The target was a YkuS family protein from Eubacteriales.

Target sequence: MQIINFVKGDVEMKNIGVQKELSTIRDYLSDNGYKVFEVDTTNLTSSTTLLSFDAVVVSGASDNIMGIDDTAGKLPVINSDGMTPQDVLDQLNRTL

Starting binder sequence: QLSPREKRLALRLFYKVVRIVARIKEQVKNPEELSEDALEDLIFAQLNPSDQKLFLKLLLQNAQNNGGNPHPAGRRLLRRLLRLLLRRRLRQQ

Computed backbone of the complex, before any changes:
Amino acid sequence: MQIINFVKGDVEMKNIGVQKELSTIRDYLSDNGYKVFEVDTTNLTSSTTLLSFDAVVVSGASDNIMGIDDTAGKLPVINSDGMTPQDVLDQLNRTL
Amino acid sequence: QLSPREKRLALRLFYKVVRIVARIKEQVKNPEELSEDALEDLIFAQLNPSDQKLFLKLLLQNAQNNGGNPHPAGRRLLRRLLRLLLRRRLRQQ
Repeated sequence: MQIINFVKGDVEMKNIGVQKELSTIRDYLSDNGYKVFEVDTTNLTSSTTLLSFDAVVVSGASDNIMGIDDTAGKLPVINSDGMTPQDVLDQLNRTL
Repeated sequence: QLSPREKRLALRLFYKVVRIVARIKEQVKNPEELSEDALEDLIFAQLNPSDQKLFLKLLLQNAQNNGGNPHPAGRRLLRRLLRLLLRRRLRQQ
């Protein structure tokens, strides 16, 4: 019996907020060990739910400002522009 | 409803809000115990005035959305934040 398979159900999953338009990334991350939630970046009524997230994934940031400023602290933000779902998963695994 | 320019501005504001939340998670011992109102006030108060205006504009647009079920929580938050800003103006005499 592989110990990884036995313990897999007991490990607390990280909570990832993913922009609602990124359904392929949401499905991929959900299939790969993350608990995934939709985020509407234009609807700030749910901004308090960000406290429950361990990371946030977005796209559409064409100005590149966000790629430099947003990797530090307790709530990293990943800009998925130009990234495959695997690239996003790899970055989350490195960051979390 | 939102133009592409407005969507870019909203995304930039979203990042600023995320950074504020990251500081709250770092500096507050049990942030999950904050009331939703206290957390919303803390986030809003750390935005500069132009970002506060955009925040309120987005709340208003979401509250006026005719695409079915309006967001009652968004209207409540908008009213609450407008009252807070009005109180600050009256105290600055």

All structures and effects described here were computed rather than measured, and real binding may differ.

Round 1 changed the binder's L to Y at position 2, Y to I at 15 and K to M at 25. L2 had rested on target T42, and Y15 on target V58, M66 and V77. K25 had lain against target L51 and K74 while hydrogen bonding to the backbone of L51 and F53. The variant was expected to bind far more weakly than the starting design, which was retained. No reliable pose emerged. Methionine cannot replace the hydrogen bonds of lysine, a possible cause, although the substitutions were not tested separately.

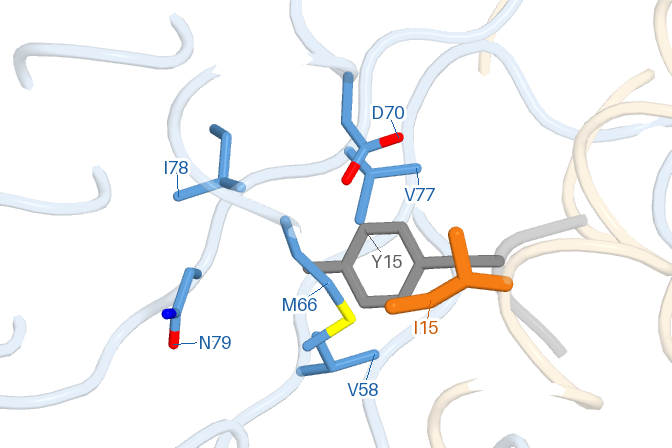
Y to I at position 15, overlaid on the earlier pose near target V58, M66 and V77, with the old side chain gray, the new one orange and target residues blue. Each close-up shows one of several predicted models, with close polar atoms joined by dashes; some don't hold up in repeat predictions, and the text doesn't count them.

Round 2 substituted A to E at position 10 and R to Y at 12, both in the binder's first helix. A10 had sat against target T42, and R12 had grazed target D63. Carrying these substitutions, the binder was predicted to bind much worse than the starting design, and they were dropped. The complex could not be modelled with confidence. A larger, charged glutamate may have fitted poorly against T42, or the charge of R12 may have mattered near D63.

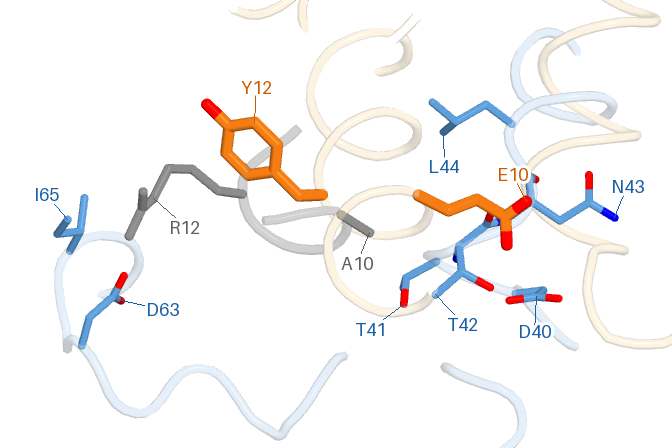
A to E at position 10 and R to Y at 12, overlaid on the earlier pose near target T42 and D63.

Round 3 introduced Y to V at position 15 and A to G at 22 in the same helix. Y15 had covered target V58, M66 and V77, and A22 had touched target L75. In the prediction, this mutant looked like an improvement, and it became the best design so far. V15 only brushed target I65, while G22 formed a backbone-to-backbone hydrogen bond with target K74. Binder F14 gained contact with target V58 and binder V18 with target V56, although binder N62 eased away from target N43. Together, the smaller residues may have let the helix settle closer to the target's hydrophobic strands.

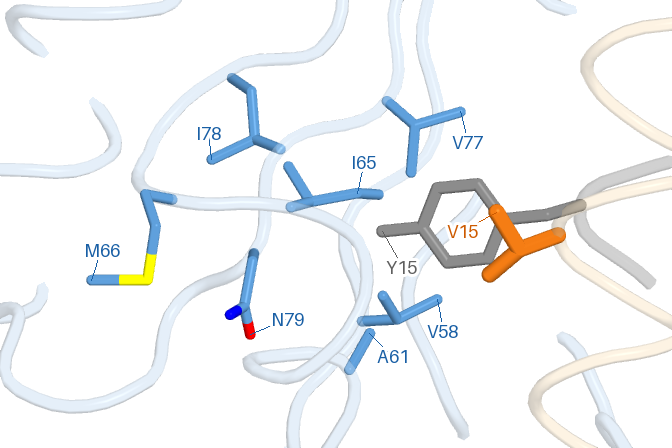
Y to V at position 15, shown with target V58, I65, M66 and V77.

Round 4 changed N to E at position 69, in a binder loop, and P to E at 72, in the fourth helix. Neither original residue had a persistent target contact. The predicted effect was to reduce binding sharply relative to the best design so far, so neither was kept. No dependable pose was obtained. The contacts did not explain this, though an effect on the binder's own fold was possible.

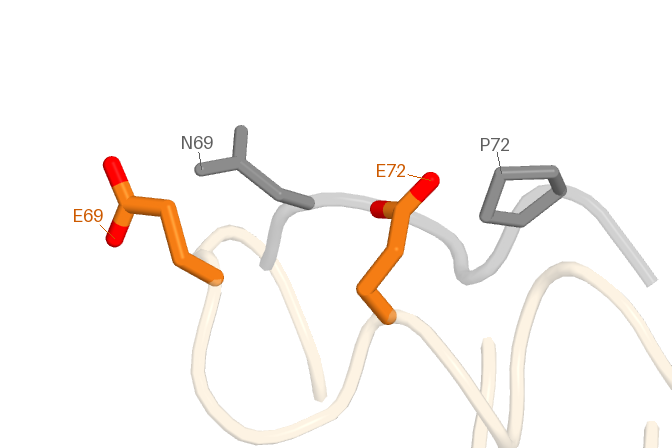
N to E at position 69 and P to E at 72, overlaid on the earlier pose, with no target residue near enough to draw.

Round 5 combined G to A at position 22, R to I at 23 and K to Y at 25. G22 had hydrogen bonded to target K74, R23 had skimmed target T71 and A72, and K25 had bonded to the backbone of target L51 and F53. The computed strength of binding fell far below that of the best design so far, and the variant was discarded. Its placement on the target was uncertain. Because the starting design had accommodated A22, suspicion fell more on the other substitutions, particularly the removal of K25.

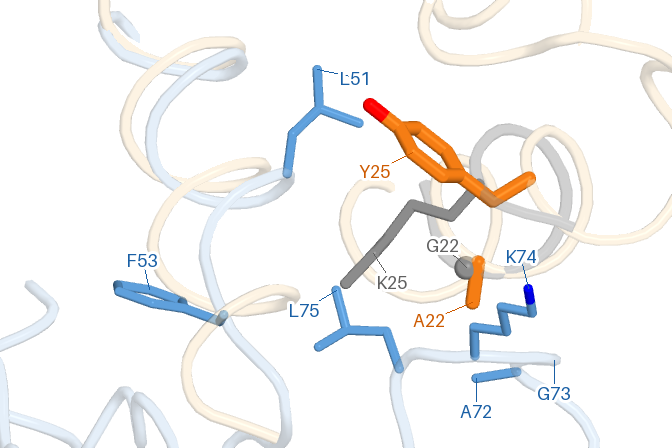
G to A at position 22 and K to Y at 25, overlaid on the earlier pose near target L51, F53 and K74.

Round 6 tested S to R at position 50 and F to Y at 55 in the third helix, with L to K at 78 in the fourth. Only F55 had steadily touched the target, at L44. In silico, the variant looked about equal to the best design so far, which remained in place. Y55 still lay against L44, suggesting that either aromatic ring served, and R50 and K78 made no lasting contact. Small shifts elsewhere, including a salt bridge from binder R19 to target D70 and the loss of binder L13 from target L44, brought no net gain.

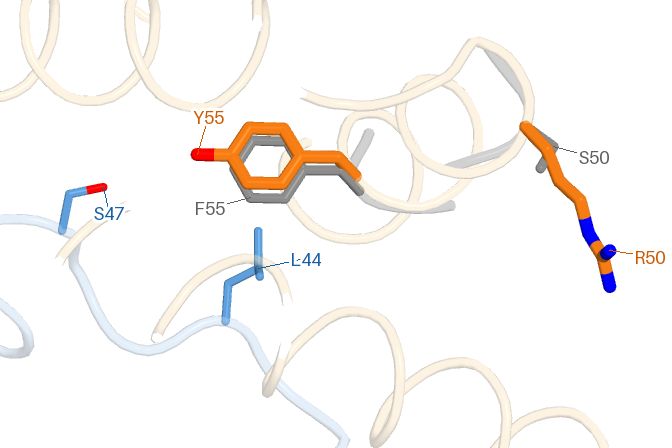
F to Y at position 55 and S to R at 50, shown with target L44 and S47.

Round 7 made the substitutions V to T at position 17, R to E at 19 and L to V at 58. V17 had lightly touched target L44 and L50, and L58 target T42 and L44. R19 had formed a salt bridge with target D69 and rested on target A72. Binding was expected to be weaker than for the best design so far, and the set was not adopted. T17 and V58 both lost their faint contact with L44. E19 lay against target I68, close to the like charge of D69, so repulsion in place of a salt bridge plausibly contributed.

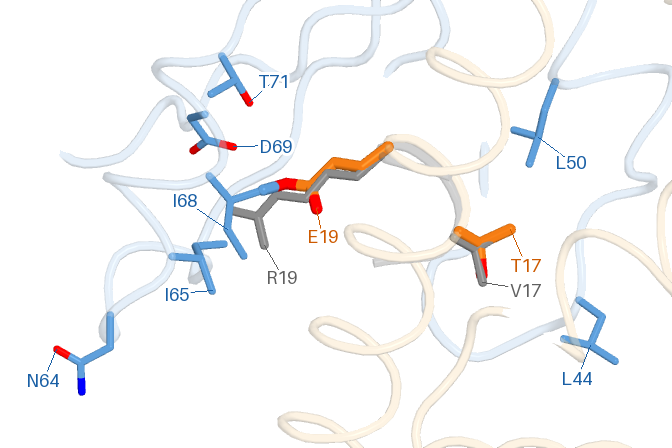
R to E at position 19 and V to T at 17, shown with target L44, L50, I68 and D69.

Round 8 changed R to P at position 19, in the first helix, and E to K at 40, in the second. R19 had paired with target D69, while E40 had been at the fringe of target T45 and S47. With this pair, the binder was modelled as binding far worse than the best design so far, which stood. No credible pose was found. Proline removed the positive charge and may have distorted the main binding helix, although a contribution from K40 could not be excluded.

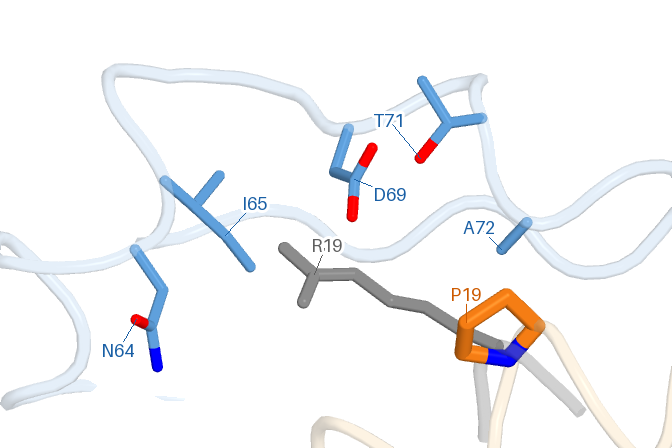
R to P at position 19, overlaid on the earlier pose near target D69 and A72.

Round 9 introduced V to I at position 17 and V to Y at 21. V17 had made glancing contact with target L44 and L50, whereas V21 had nestled among target L50, L51 and L75. The mutant looked like a large step backward in predicted binding and was set aside. Its pose was unresolved. Tyrosine was the more drastic change and may have been too bulky for the space between these leucines.

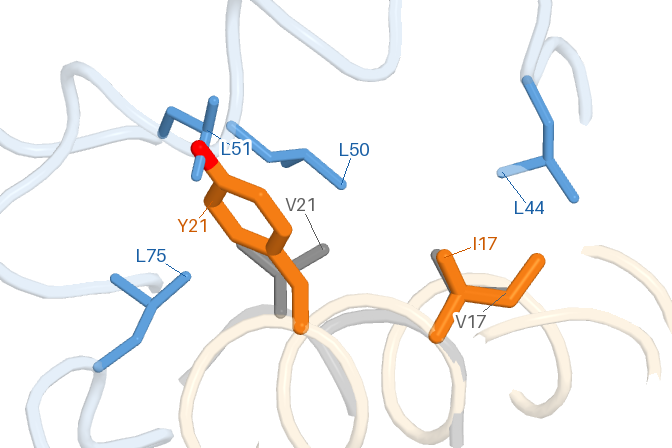
V to Y at position 21 and V to I at 17, overlaid on the earlier pose near target L44, L50, L51 and L75.

Round 10 combined V to F at position 18, V to W at 21 and L to T at 59. V18 had fitted against target L50, V56, L75 and V77, V21 against the adjoining leucines, and L59, in the third helix, against target T45. The computed effect was a large reduction in binding from the best design so far, and nothing was carried forward. No trustworthy complex resulted. As in round 9, aromatic rings in place of valine may have held the first helix off the target.

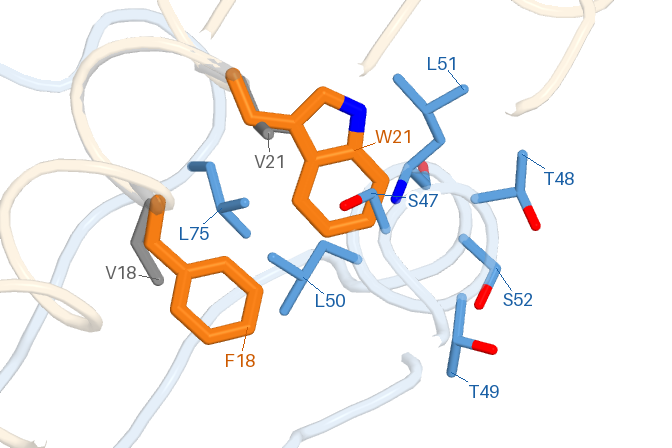
V to F at position 18 and V to W at 21, overlaid on the earlier pose near target L50, L51 and L75.

Round 11 substituted F to L at position 14 and R to E at 19. F14 had been surrounded by target V39, T41, L44, L50, V56 and V58, and R19 had paired with target D69. Predicted binding strength shrank greatly against the best design so far, and the pair was rejected. The binder could not be placed reliably. Since E19 had still allowed a pose in round 7, the additional damage probably came from leucine underfilling the site of the phenyl ring.

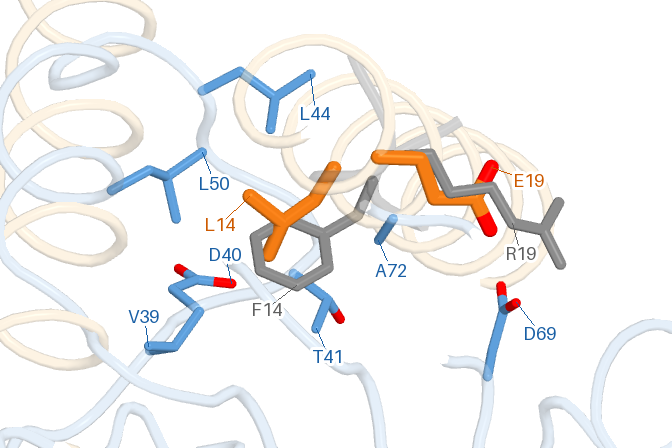
F to L at position 14 and R to E at 19, overlaid on the earlier pose near target V39, T41, L44, L50 and D69.

Round 12 changed L to K at position 2, K to L at 25 and L to M at 39. L2 had touched target T42, K25 had bonded to the target backbone at L51 and F53, and L39, in the second helix, had leaned on target T48 and L51. Computationally, this looked like a major downgrade from the best design so far and was not retained. No convincing pose was produced. Leucine at 25 offered no side-chain hydrogen bond donor, which may again have mattered.

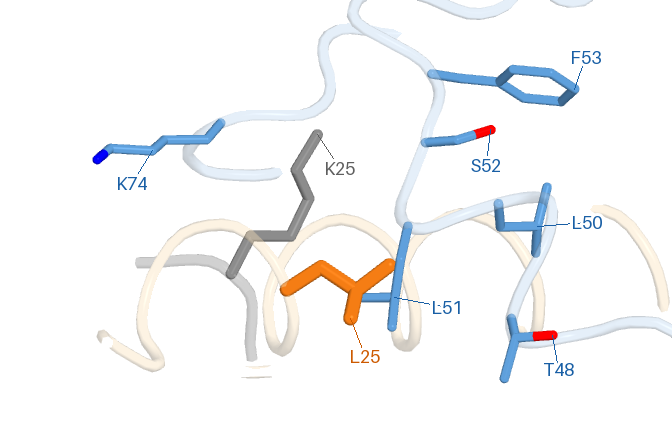
K to L at position 25, overlaid on the earlier pose near target L51, F53 and K74.

Round 13 paired K to F at position 25 with E to Q at 40. K25 had contacted target L51, F53 and K74, while E40 had only grazed target T45 and S47. The variant was expected to bind much more weakly than the best design so far and was dropped. Its binding mode was undetermined. Methionine, tyrosine, leucine and phenylalanine at 25 had now all accompanied loss of the pose, suggesting that hydrophobic packing could not replace the lysine's bonds to the target backbone.

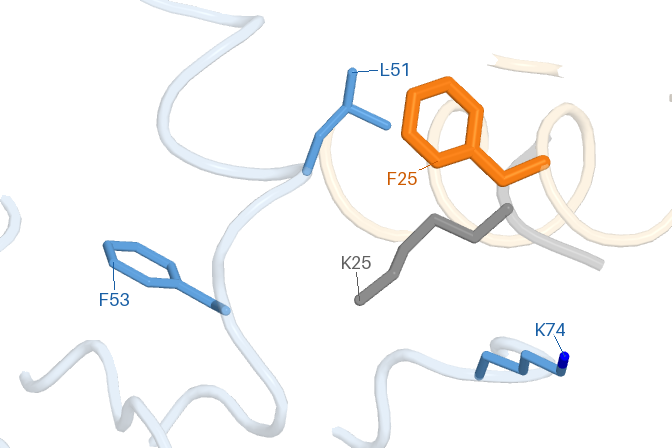
K to F at position 25, overlaid on the earlier pose near target L51, F53 and K74.

Round 14 tested S to T at position 35, in a binder loop, and F to Y at 55. S35 had no regular target contact, and F55 had rested on target L44. Carrying both, the binder was predicted to bind like the best design so far, which was kept. T35 brushed target T48, Y55 maintained contact with L44, and binder L59 also reached L44. The added hydroxyl at 55 again appeared to make little difference.

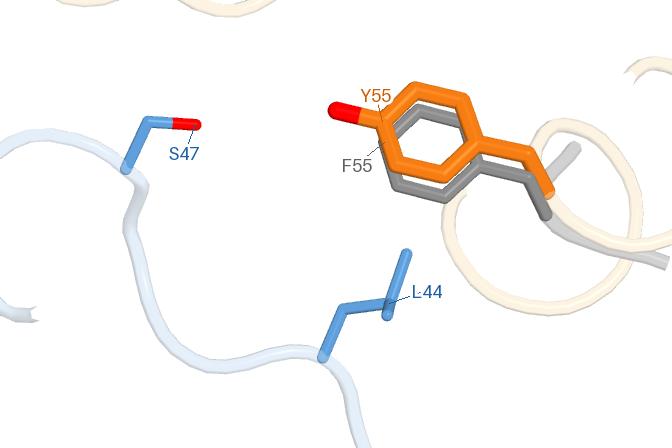
F to Y at position 55, shown with target L44 and S47.

Round 15 introduced L to T at position 11, L to H at 39 and F to V at 55. L11 had lain across target T41, V58, G60 and A61, L39 against target T48 and L51, and F55 against target L44. As modelled, the mutant looked like a step backward and was not taken further. T11 hydrogen bonded to T41 but lost V58 and G60, H39 touched target S47 and L51, and V55 scarcely reached L44. The bond from binder G22 to target K74 also disappeared. The new polar contact apparently did not compensate for the thinner hydrophobic packing.

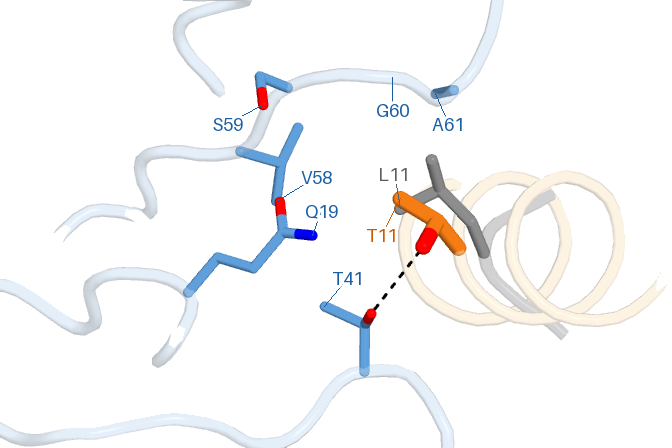
L to T at position 11, shown with target T41, V58, G60 and A61.

Round 16 changed L to A at position 58 and N to Q at 62 in the third helix, and P to A at 70 in the following loop. L58 had only skimmed target T42 and L44, and N62 target N43 and L44, while P70 had no steady contact. The predicted effect was to improve binding, and this variant became the best design so far. A58 and Q62 both settled against L44, as did binder L59. Q62 also lay against N43 and hydrogen bonded to the L44 backbone. Binder A10 and L13 lost their contacts, and A70 made none that lasted. The smaller alanine at 58 may have let the helix approach as the longer glutamine reached the backbone, but no substitution was isolated.

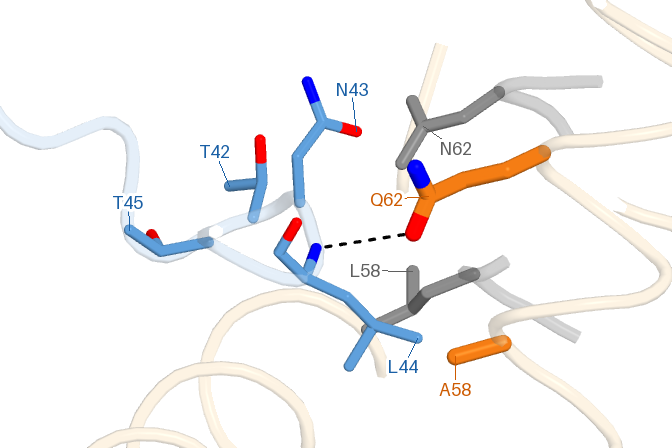
N to Q at position 62 and L to A at 58, shown with target T42, N43, L44 and T45.

Round 17 substituted V to F at position 15 and V to M at 18. V15 had rested on target I65, and V18 on target L50, V56, L75 and V77. Computed binding strength dropped steeply from that of the best design so far, and both were discarded. No well-defined pose remained. The starting design had tolerated an aromatic residue at 15, so crowding by the longer methionine, alone or together with the ring, was a plausible explanation.

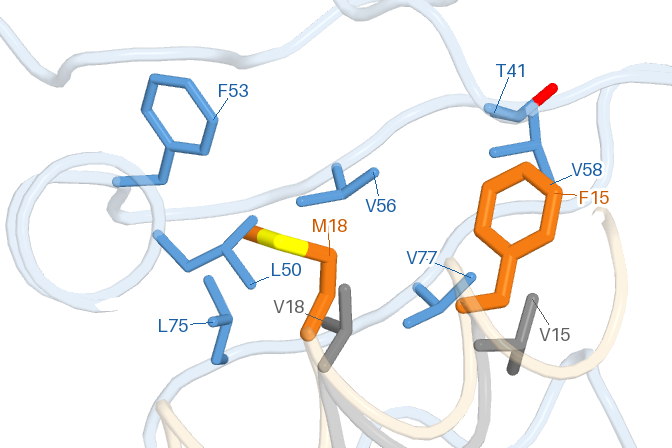
V to M at position 18 and V to F at 15, overlaid on the earlier pose near target L50, V56, V58, L75 and V77.

Round 18 combined V to I at position 18, E to D at 36 and L to F at 59. V18 had occupied the site formed by target L50, V56, L75 and V77, E36 had touched target T48, and L59 target L44. In silico, this looked like a downgrade from the best design so far and was not adopted. I18 and D36 kept the same partners, and F59 added target T45. Binder F14, however, shifted from target V56 and V58 toward L44. Extra bulk at 18 or 59 may have nudged the first helix off the target's strands.

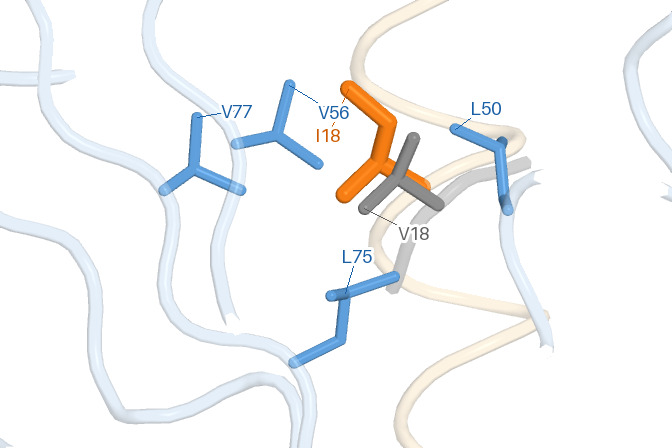
V to I at position 18, shown with target L50, V56, L75 and V77.

Round 19 changed E to Q at position 40, R to A at 76 and L to D at 90. E40 had grazed target S47, and the other two, in the fourth helix, had no consistent contact. Binding was expected to be on par with the best design so far, which was retained. Q40 still grazed S47, A76 and D90 stayed clear of the target, and binder E36 lost target T48. The tolerance of Q40 here pointed to the loss of K25 as the likely cause in round 13.

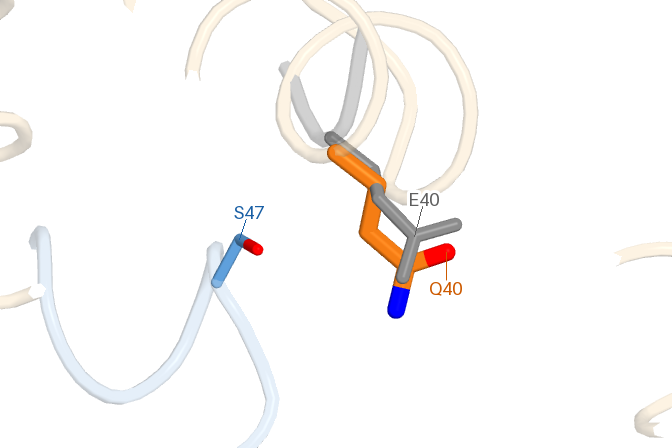
E to Q at position 40, shown with target S47.

The best design overall came from round 16. It carried Y to V at position 15, A to G at 22, L to A at 58, N to Q at 62 and P to A at 70. Its interface was modelled with confidence, and it was predicted to bind far better than the starting design.

Final binder sequence: QLSPREKRLALRLFVKVVRIVGRIKEQVKNPEELSEDALEDLIFAQLNPSDQKLFLKALLQQAQNNGGNAHPAGRRLLRRLLRLLLRRRLRQQ

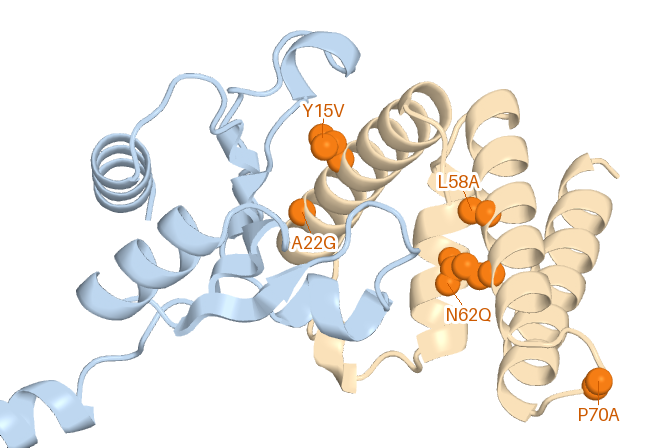
The final complex, with the target pale blue, the binder pale orange and side chains that differ from the start as orange spheres.

Overall, the predictions favored a closely fitted hydrophobic face on the binder's first helix. This comprised leucine at 11 against target T41, V58, G60 and A61, phenylalanine at 14 against target V39, L50, V56 and V58, and valines at 18 and 21 against the patch around target L50 and L75. Valine at 15 and glycine at 22 were favored as a pair. Lysine at 25 appeared important for bonding to the backbone of target L51 and F53, and arginine at 19 suited the acidic loop around target D69.

On the flanks, the predictions favored leucine at 39 against target T48 and L51, and a third helix gathered around target L44, with an aromatic residue at 55, alanine at 58, leucine at 59 and glutamine at 62 bonding to the backbone. They disfavored variants that enlarged 18 or 21, shrank 11 or 14, replaced K25 with a hydrophobic residue, or put glutamate or proline at 19. Glutamates at 69 and 72 were also disfavored despite lying outside the interface. Because substitutions were always tested in groups, these preferences for individual positions remained inferences.